The starting design was a 65-residue minibinder that laid its β-strands and a long loop across a largely helical face of its target, a response regulator from Burkholderiales. All structures and outcomes described here were computed, and none was measured in a laboratory.

Target: MISSILVVDDSKSSRKINLAMVRELTGENVTCLEADSGEVALDILGSQRVDVVLLDLTMPGISGFDVLAQMRSKHLHGRVIVVSADIQRLAKERVASLGATGFIEKPIKIEALRAMLTQLGAIHE

Starting design: PRIVEIKRIRIPDDDDGDVYVYRIRYETDDGGRYRYGEAYFAASPDDAGEESVAAKAEEILAAVQ

Computed backbone of the complex, before any changes:
């Protein structure tokens, strides 16, 4: 059962848009968490169970690639949906090799997010 | 394309008070077939005036074409 989703993005406007989409799709059944950096994201992931992570790749300092790599090396819980403006095949292959469950192109369209969350069992269609 | 609906979504923020995200639903005419679309944008409370939101919505619709 999916009960928590963490939204990670260093851009406040993007992060709040992503939060709004997640809340519209999941309602009050899922707790929404947010992080404005990879460092904050890793602190949350290390301190509590998070079922799904909506993870932006391009952040200053610790990138989304770094977050994925550290989640894998530290065996942190959470299925990762990567969000990126860069949809090149190499970027998609890299995140998959690091253990990402899915990939969504920016700007996030709500129907793509709906499909991914439905696939993960966070919502029912 | 034309705007069908604008919905304001309030997202609490610990440091800055509420942030407003606007969902724009729009219709396009694609050769006699209507397509339904949605777009989202965020505004701070300082930038959330009705004229500012309407102008941003029209800007987004222009980009959809």
């Amino acid at each position: 059962m999916i009960s928590s989703i963490l939204v990670v993005d260093d851009s406040k406007s993007s992060r709040k848009i992503n939060l709004a989409m997640v809340r519209e799709l999941t309602g009050e059944n899922v707790t929404c968490l947010e992080a404005d950096s990879g460092e904050v994201a890793l602190d949350i992931l290390g301190s509590q169970r998070v079922d799904v992570v909506l993870l932006d790749l391009t952040m200053p300092g610790i990138s989304g690639f770094d977050v994925l790599a550290q989640m894998r090396s530290k065996h942190l819980h959470g299925r990762v949906i990567v969000v990126s403006a860069d949809i090149q095949r190499l970027a998609k292959e890299r995140v998959a090799s690091l253990g990402a469950t899915g990939f969504i192109e920016k700007p996030i369209k709500i129907e793509a997010l709906r499909a991914m969350l439905t696939q993960l069992g966070a919502i029912h269609e | 394309p034309r705007i069908v609906e604008i919905k304001r979504i309030r997202i609490p923020d610990d440091d800055d008070g509420d942030v407003y995200v606007y969902r724009i639903r729009y219709e396009t005419d694609d050769g006699g077939r209507y397509r339904y679309g949605e777009a989202y944008f965020a505004a701070s409370p300082d930038d959330a005036g009705e004229e500012s939101v309407a102008a941003k919505a029209e800007e987004i619709l222009a980009a959809v074409q």

The binder's Val21, Tyr40 and Ala42 covered a nonpolar patch formed by the target's Ile17, Ala20, Met21 and Ile110. In the binder's loop, Ile11 rested against target Lys16, Leu19, Ala20 and Arg23. Salt bridges flanked the patch: binder Lys7 and Arg23 paired with target Glu24, and binder Asp13 and Asp16 with target Lys12. Each set of substitutions was made in the best binder so far, called the template.

## Design 1

Ile9Arg, Asp13Asn and Tyr36Glu gave a predicted loss. Ile9 had touched target Ala20 and Glu24, Asp13 had paired with target Lys12 and Lys16, and Tyr36 had made no steady contact. The new binder could not be placed reliably, leaving the cause open.

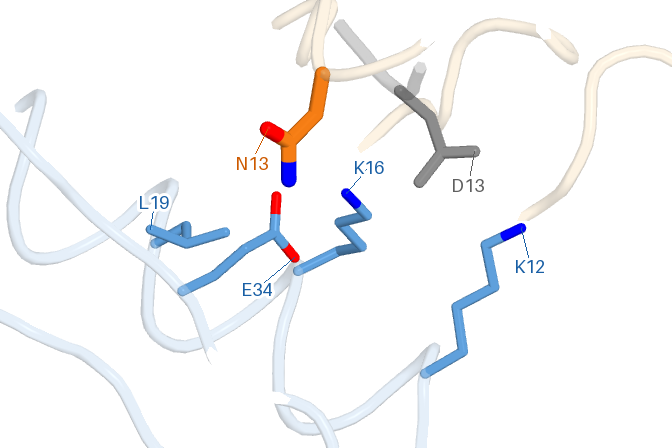
Asp13Asn overlaid on the template's pose near target Lys12, Lys16 and Glu34, with the old side chain gray, the new one orange and target residues blue. Here and below, any dashes link polar atoms that lie close in one sampled model; the text follows the consensus of the predictions, so the two can differ.

## Design 2

A predicted loss followed Ile11Asn, Arg23Gln and Phe41Met. No dependable pose emerged, but a polar amide at position 11 may have suited target Leu19 and Ala20 poorly, and glutamine lacked the charge for a salt bridge to target Glu24. Phe41 had only grazed target Ile17.

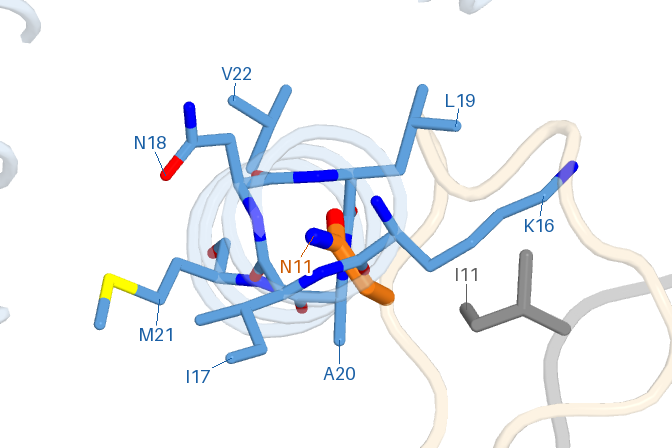
Ile11Asn on the template's pose, near target Lys16, Leu19 and Ala20.

## Design 3

Ile11Glu with Arg23Tyr produced a predicted loss. The pair put a charge at a nonpolar contact and removed one that had complemented target Glu24. Either could have mattered, and the resulting complex was too uncertain to interpret.

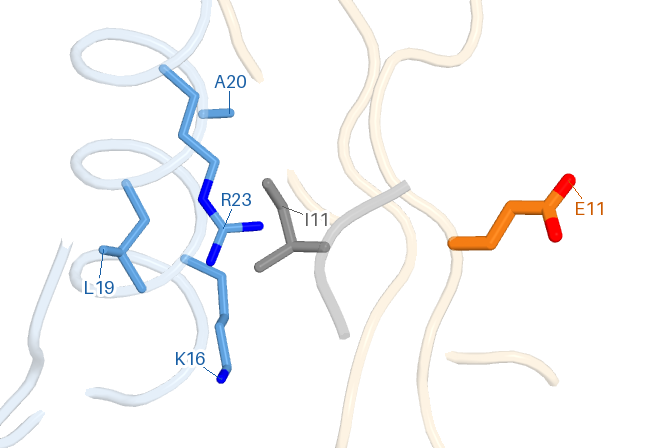
Ile11Glu on the template's pose, among target Lys16, Leu19, Ala20 and Arg23.

## Design 4

Ile9His, Arg23His and Tyr40Leu came out as a predicted loss, with no reliable placement. Histidine, mostly uncharged, was probably a weaker partner than arginine for target Glu24, while leucine may not have spanned target Met21 and Ile110 as tyrosine had.

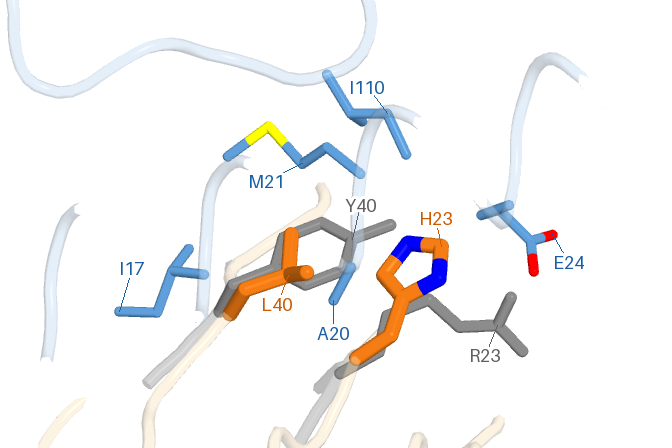
Tyr40Leu and Arg23His beside target Met21, Glu24 and Ile110.

## Design 5

Ile9Arg, Ile11Val and Asp13Asn brought a predicted gain and formed the new template. Arg9 replaced binder Lys7 as a partner for target Glu24. The smaller Val11 touched only target Lys16, while binder Pro12 settled against target Leu19, Arg23 and Cys32.

Asp13 had held salt bridges but lain near the like charge of target Glu34. Neutral Asn13 instead hydrogen-bonded to Glu34, to the backbone of target Cys32 and, through its own backbone, to target Lys16. Design 1 had also carried Arg9 and Asn13, so the difference lay in adding Val11, keeping Tyr36, or both. Valine may have given the loop room to reseat.

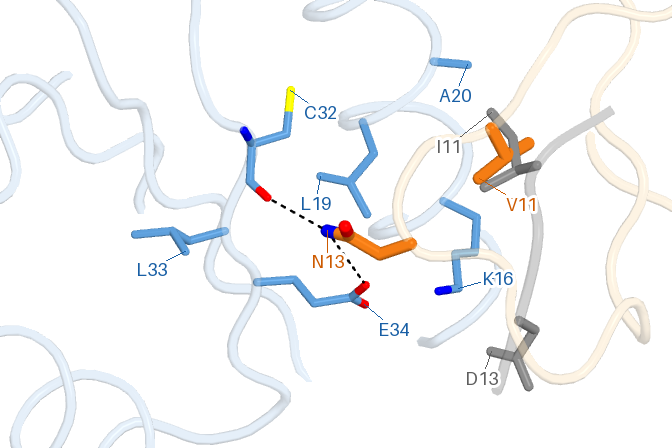
Asp13Asn and Ile11Val near target Lys16, Cys32 and Glu34, with the old binder overlaid on the new pose.

## Design 6

Asp18Glu, Tyr22Phe and Ser44Asp left the prediction essentially unchanged and were not kept. The longer Glu18 preserved a salt bridge to target Lys12 and added packing against it, but binder Asp16 lost its bridge to that lysine, perhaps an even trade. Positions 22 and 44 made no steady contact.

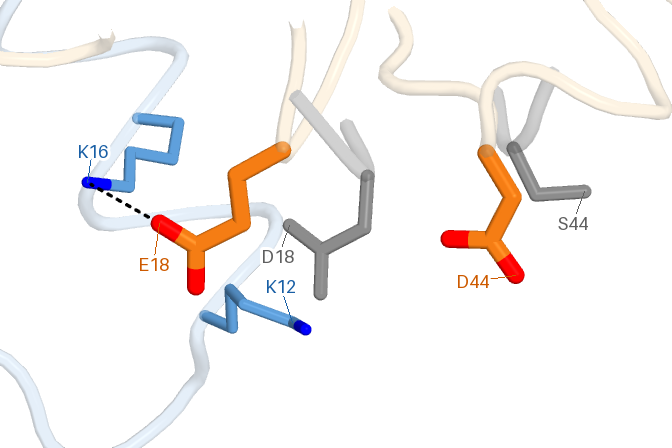
Asp18Glu and Ser44Asp with target Lys12 and Lys16.

## Design 7

Asn13Arg, Asp18Glu and Ala42Leu caused a large predicted loss and left the pose unresolved. Glu18 had been tolerated in design 6, casting suspicion on the other two. Arginine may have disrupted the hydrogen bonds of Asn13, or leucine crowded target Ser13 and Ile17, where alanine had fitted.

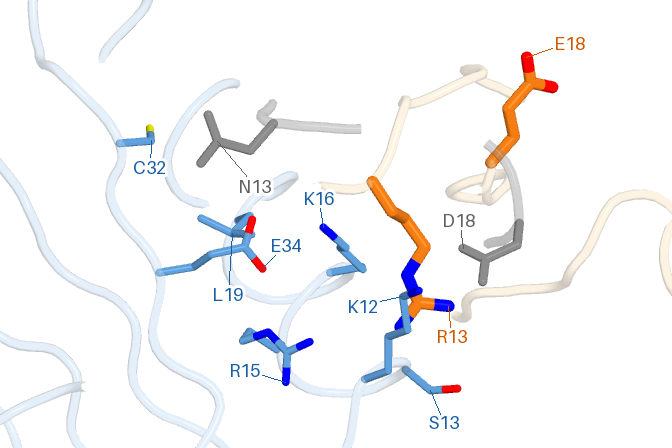
Asn13Arg and Asp18Glu on the template's pose, near target Lys12, Lys16, Cys32 and Glu34.

## Design 8

With Arg9Glu, Val11Pro and Arg23Lys, the prediction held level and the template stood. Glu9 exchanged a salt bridge for a like charge near target Glu24, though Lys23 maintained the other bridge. Pro11 reached target Leu19 and Ala20 as well as Lys16, while binder Val21 lost touch with Ala20. Opposing effects may have cancelled.

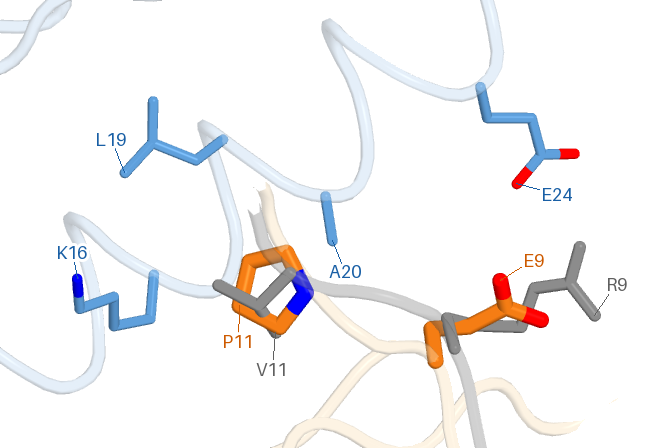
Val11Pro and Arg9Glu beside target Lys16, Leu19, Ala20 and Glu24.

## Design 9

Val11Gln, Val21Phe and Phe41Val led to a large predicted loss. Val21 had nestled among target Lys16, Ile17 and Ala20, where a phenyl ring may not have fitted, and position 11 had again become polar. Without a trustworthy pose, both explanations remained tentative.

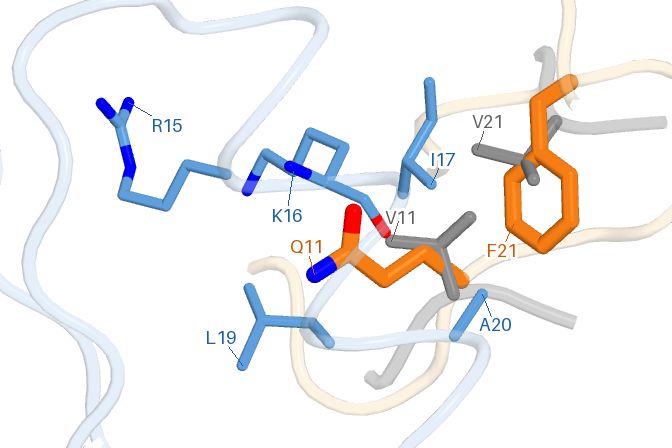
Val11Gln and Val21Phe on the template's pose, against target Lys16, Ile17, Leu19 and Ala20.

## Design 10

Pro1Met, Arg9Met and Ala39Gln made little predicted difference and were set aside. Positions 1 and 39 had no steady contacts, and Met9 lay against target Glu24 in place of a salt bridge. Binder Arg23 also lost its bridge, and Tyr40 its contact with target Ile110. Charge pairing at Glu24 thus appeared dispensable here.

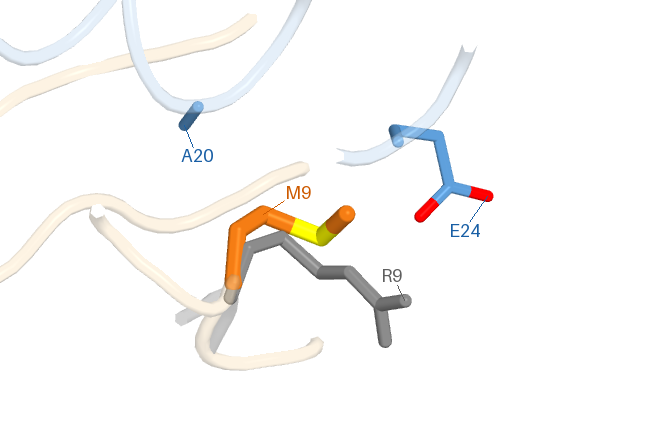
Arg9Met beside target Ala20 and Glu24.

## Design 11

Glu38Tyr and Glu51Ala resulted in a large predicted loss. In this template, Glu38 had merely brushed target Ile110, and Glu51, on the binder's helix, had no steady target contact. The new pose was uncertain, and the contacts did not explain the loss.

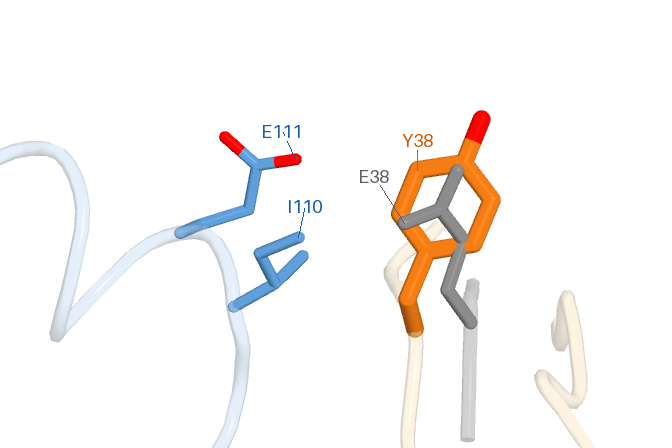
Glu38Tyr near target Ile110 and Glu111.

## Design 12

Arg10Pro, Ala39Gln and Ala54Arg yielded a predicted gain, and all were carried forward. Contacts offered little explanation: Pro10 skimmed target Ala20, as arginine had, and also Glu24, while positions 39 and 54 stayed off the interface. Proline restricts the backbone and may have steadied the loop, but its effect was not isolated.

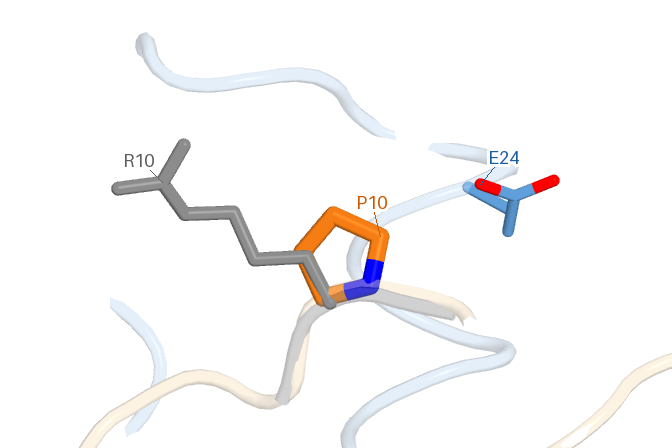
Arg10Pro near target Glu24.

## Design 13

Tyr34Ile and Glu38Tyr gave a predicted gain and entered the template. Tyr38 kept the glutamate's packing against target Ile110 while removing a negative charge near target Glu111, and binder Tyr40 gained a hydrogen bond to target Glu24. Position 34 made no steady contact.

Relief of repulsion could not be the whole explanation, since Tyr38 had accompanied a large loss in design 11. The companion substitutions or the changed template presumably made the difference.

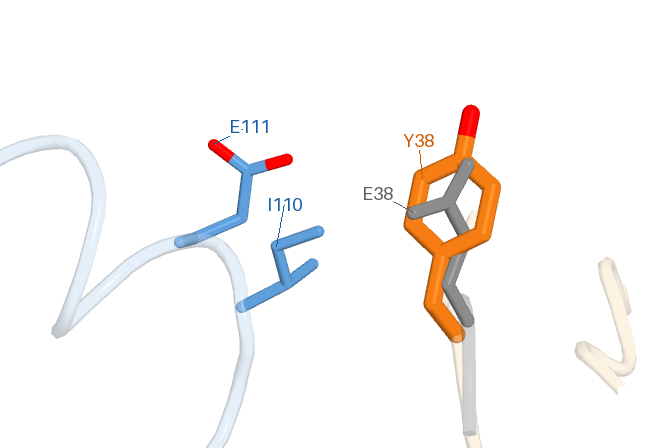
Glu38Tyr with target Ile110 and Glu111.

## Design 14

Pro1Met, Val19Ile and Tyr20Val registered a predicted loss. Ile19 retained valine's contacts with target Lys12 and Lys16 and added Ser13, while positions 1 and 20 remained outside the interface. The contacts gave no clear cause, though crowding at position 19 or an altered binder strand was possible.

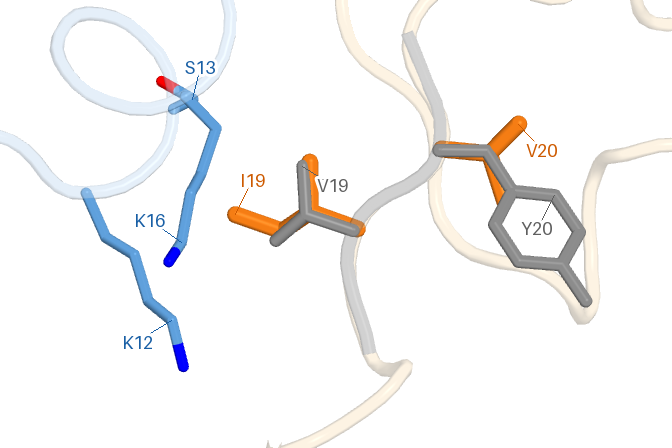
Val19Ile and Tyr20Val with target Lys12, Ser13 and Lys16.

## Design 15

For Val19Trp, Arg23Met and Tyr40His, the predicted loss was large and the placement unreliable. Tryptophan may have been too bulky beside target Lys12 and Lys16. Methionine could not form a salt bridge with target Glu24, and histidine probably could not reproduce both the packing and the hydrogen bond of Tyr40.

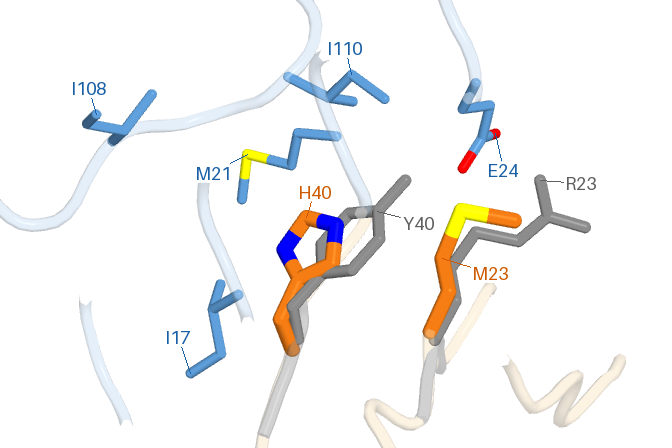
Tyr40His and Arg23Met on the template's pose, near target Met21, Glu24 and Ile110.

## Design 16

Asn13Ile, Arg23Glu and Ala42Ile incurred a large predicted loss. No credible pose emerged, but the old contacts suggested reasons. Ile13 lacked a hydrogen-bonding side chain, Glu23 would have faced the like charge of target Glu24, and Ile42 added bulk against target Ser13 and Ile17.

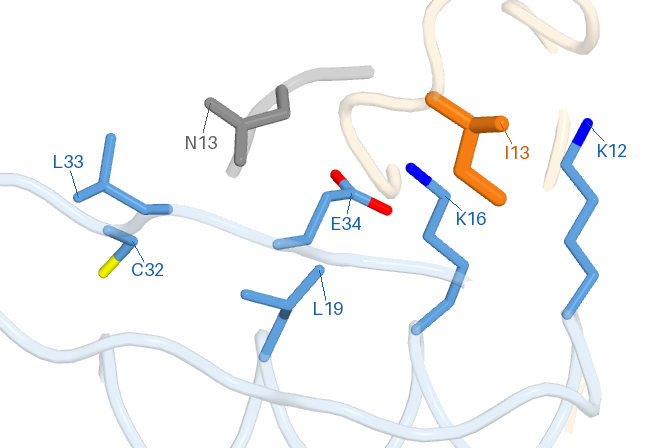
Asn13Ile on the template's pose, near target Lys16, Cys32 and Glu34.

## What the predictions favored

Design 13 was the best overall, a large predicted gain over the start. It carried Ile9Arg, Arg10Pro, Ile11Val, Asp13Asn, Tyr34Ile, Glu38Tyr, Ala39Gln and Ala54Arg.

Final design: PRIVEIKRRPVPNDDDGDVYVYRIRYETDDGGRIRYGYQYFAASPDDAGEESVRAKAEEILAAVQ

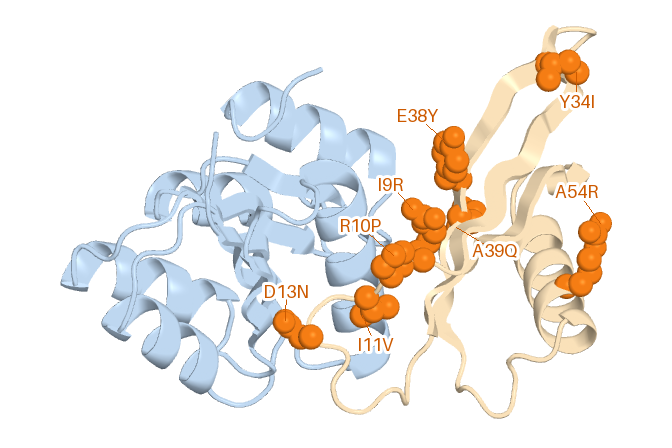
The final complex, with the target pale blue, the binder pale orange and side chains differing from the start as orange spheres.

Because substitutions came in groups, preferences at single positions remained inferences. Along the target helix from Lys12 to Ala20, the predictions favored compact nonpolar binder residues: Val19, Val21 and Ala42. Binder Tyr40 suited target Met21, Ile110 and Glu24, whereas the value of Tyr38 appeared to depend on context.

In the binder's loop, they favored a small nonpolar residue at position 11, Pro12 against target Leu19, and Asn13 hydrogen-bonding to the target strand bearing Cys32 and Glu34. Acidic binder residues at 16 and 18 complemented target Lys12, and basic ones at 9 and 23 complemented target Glu24, although position 9 was permissive. The predictions argued against polar side chains at binder position 11, replacing Asn13 or Tyr40, nonbasic residues at 23, and added bulk at 19, 21 or 42.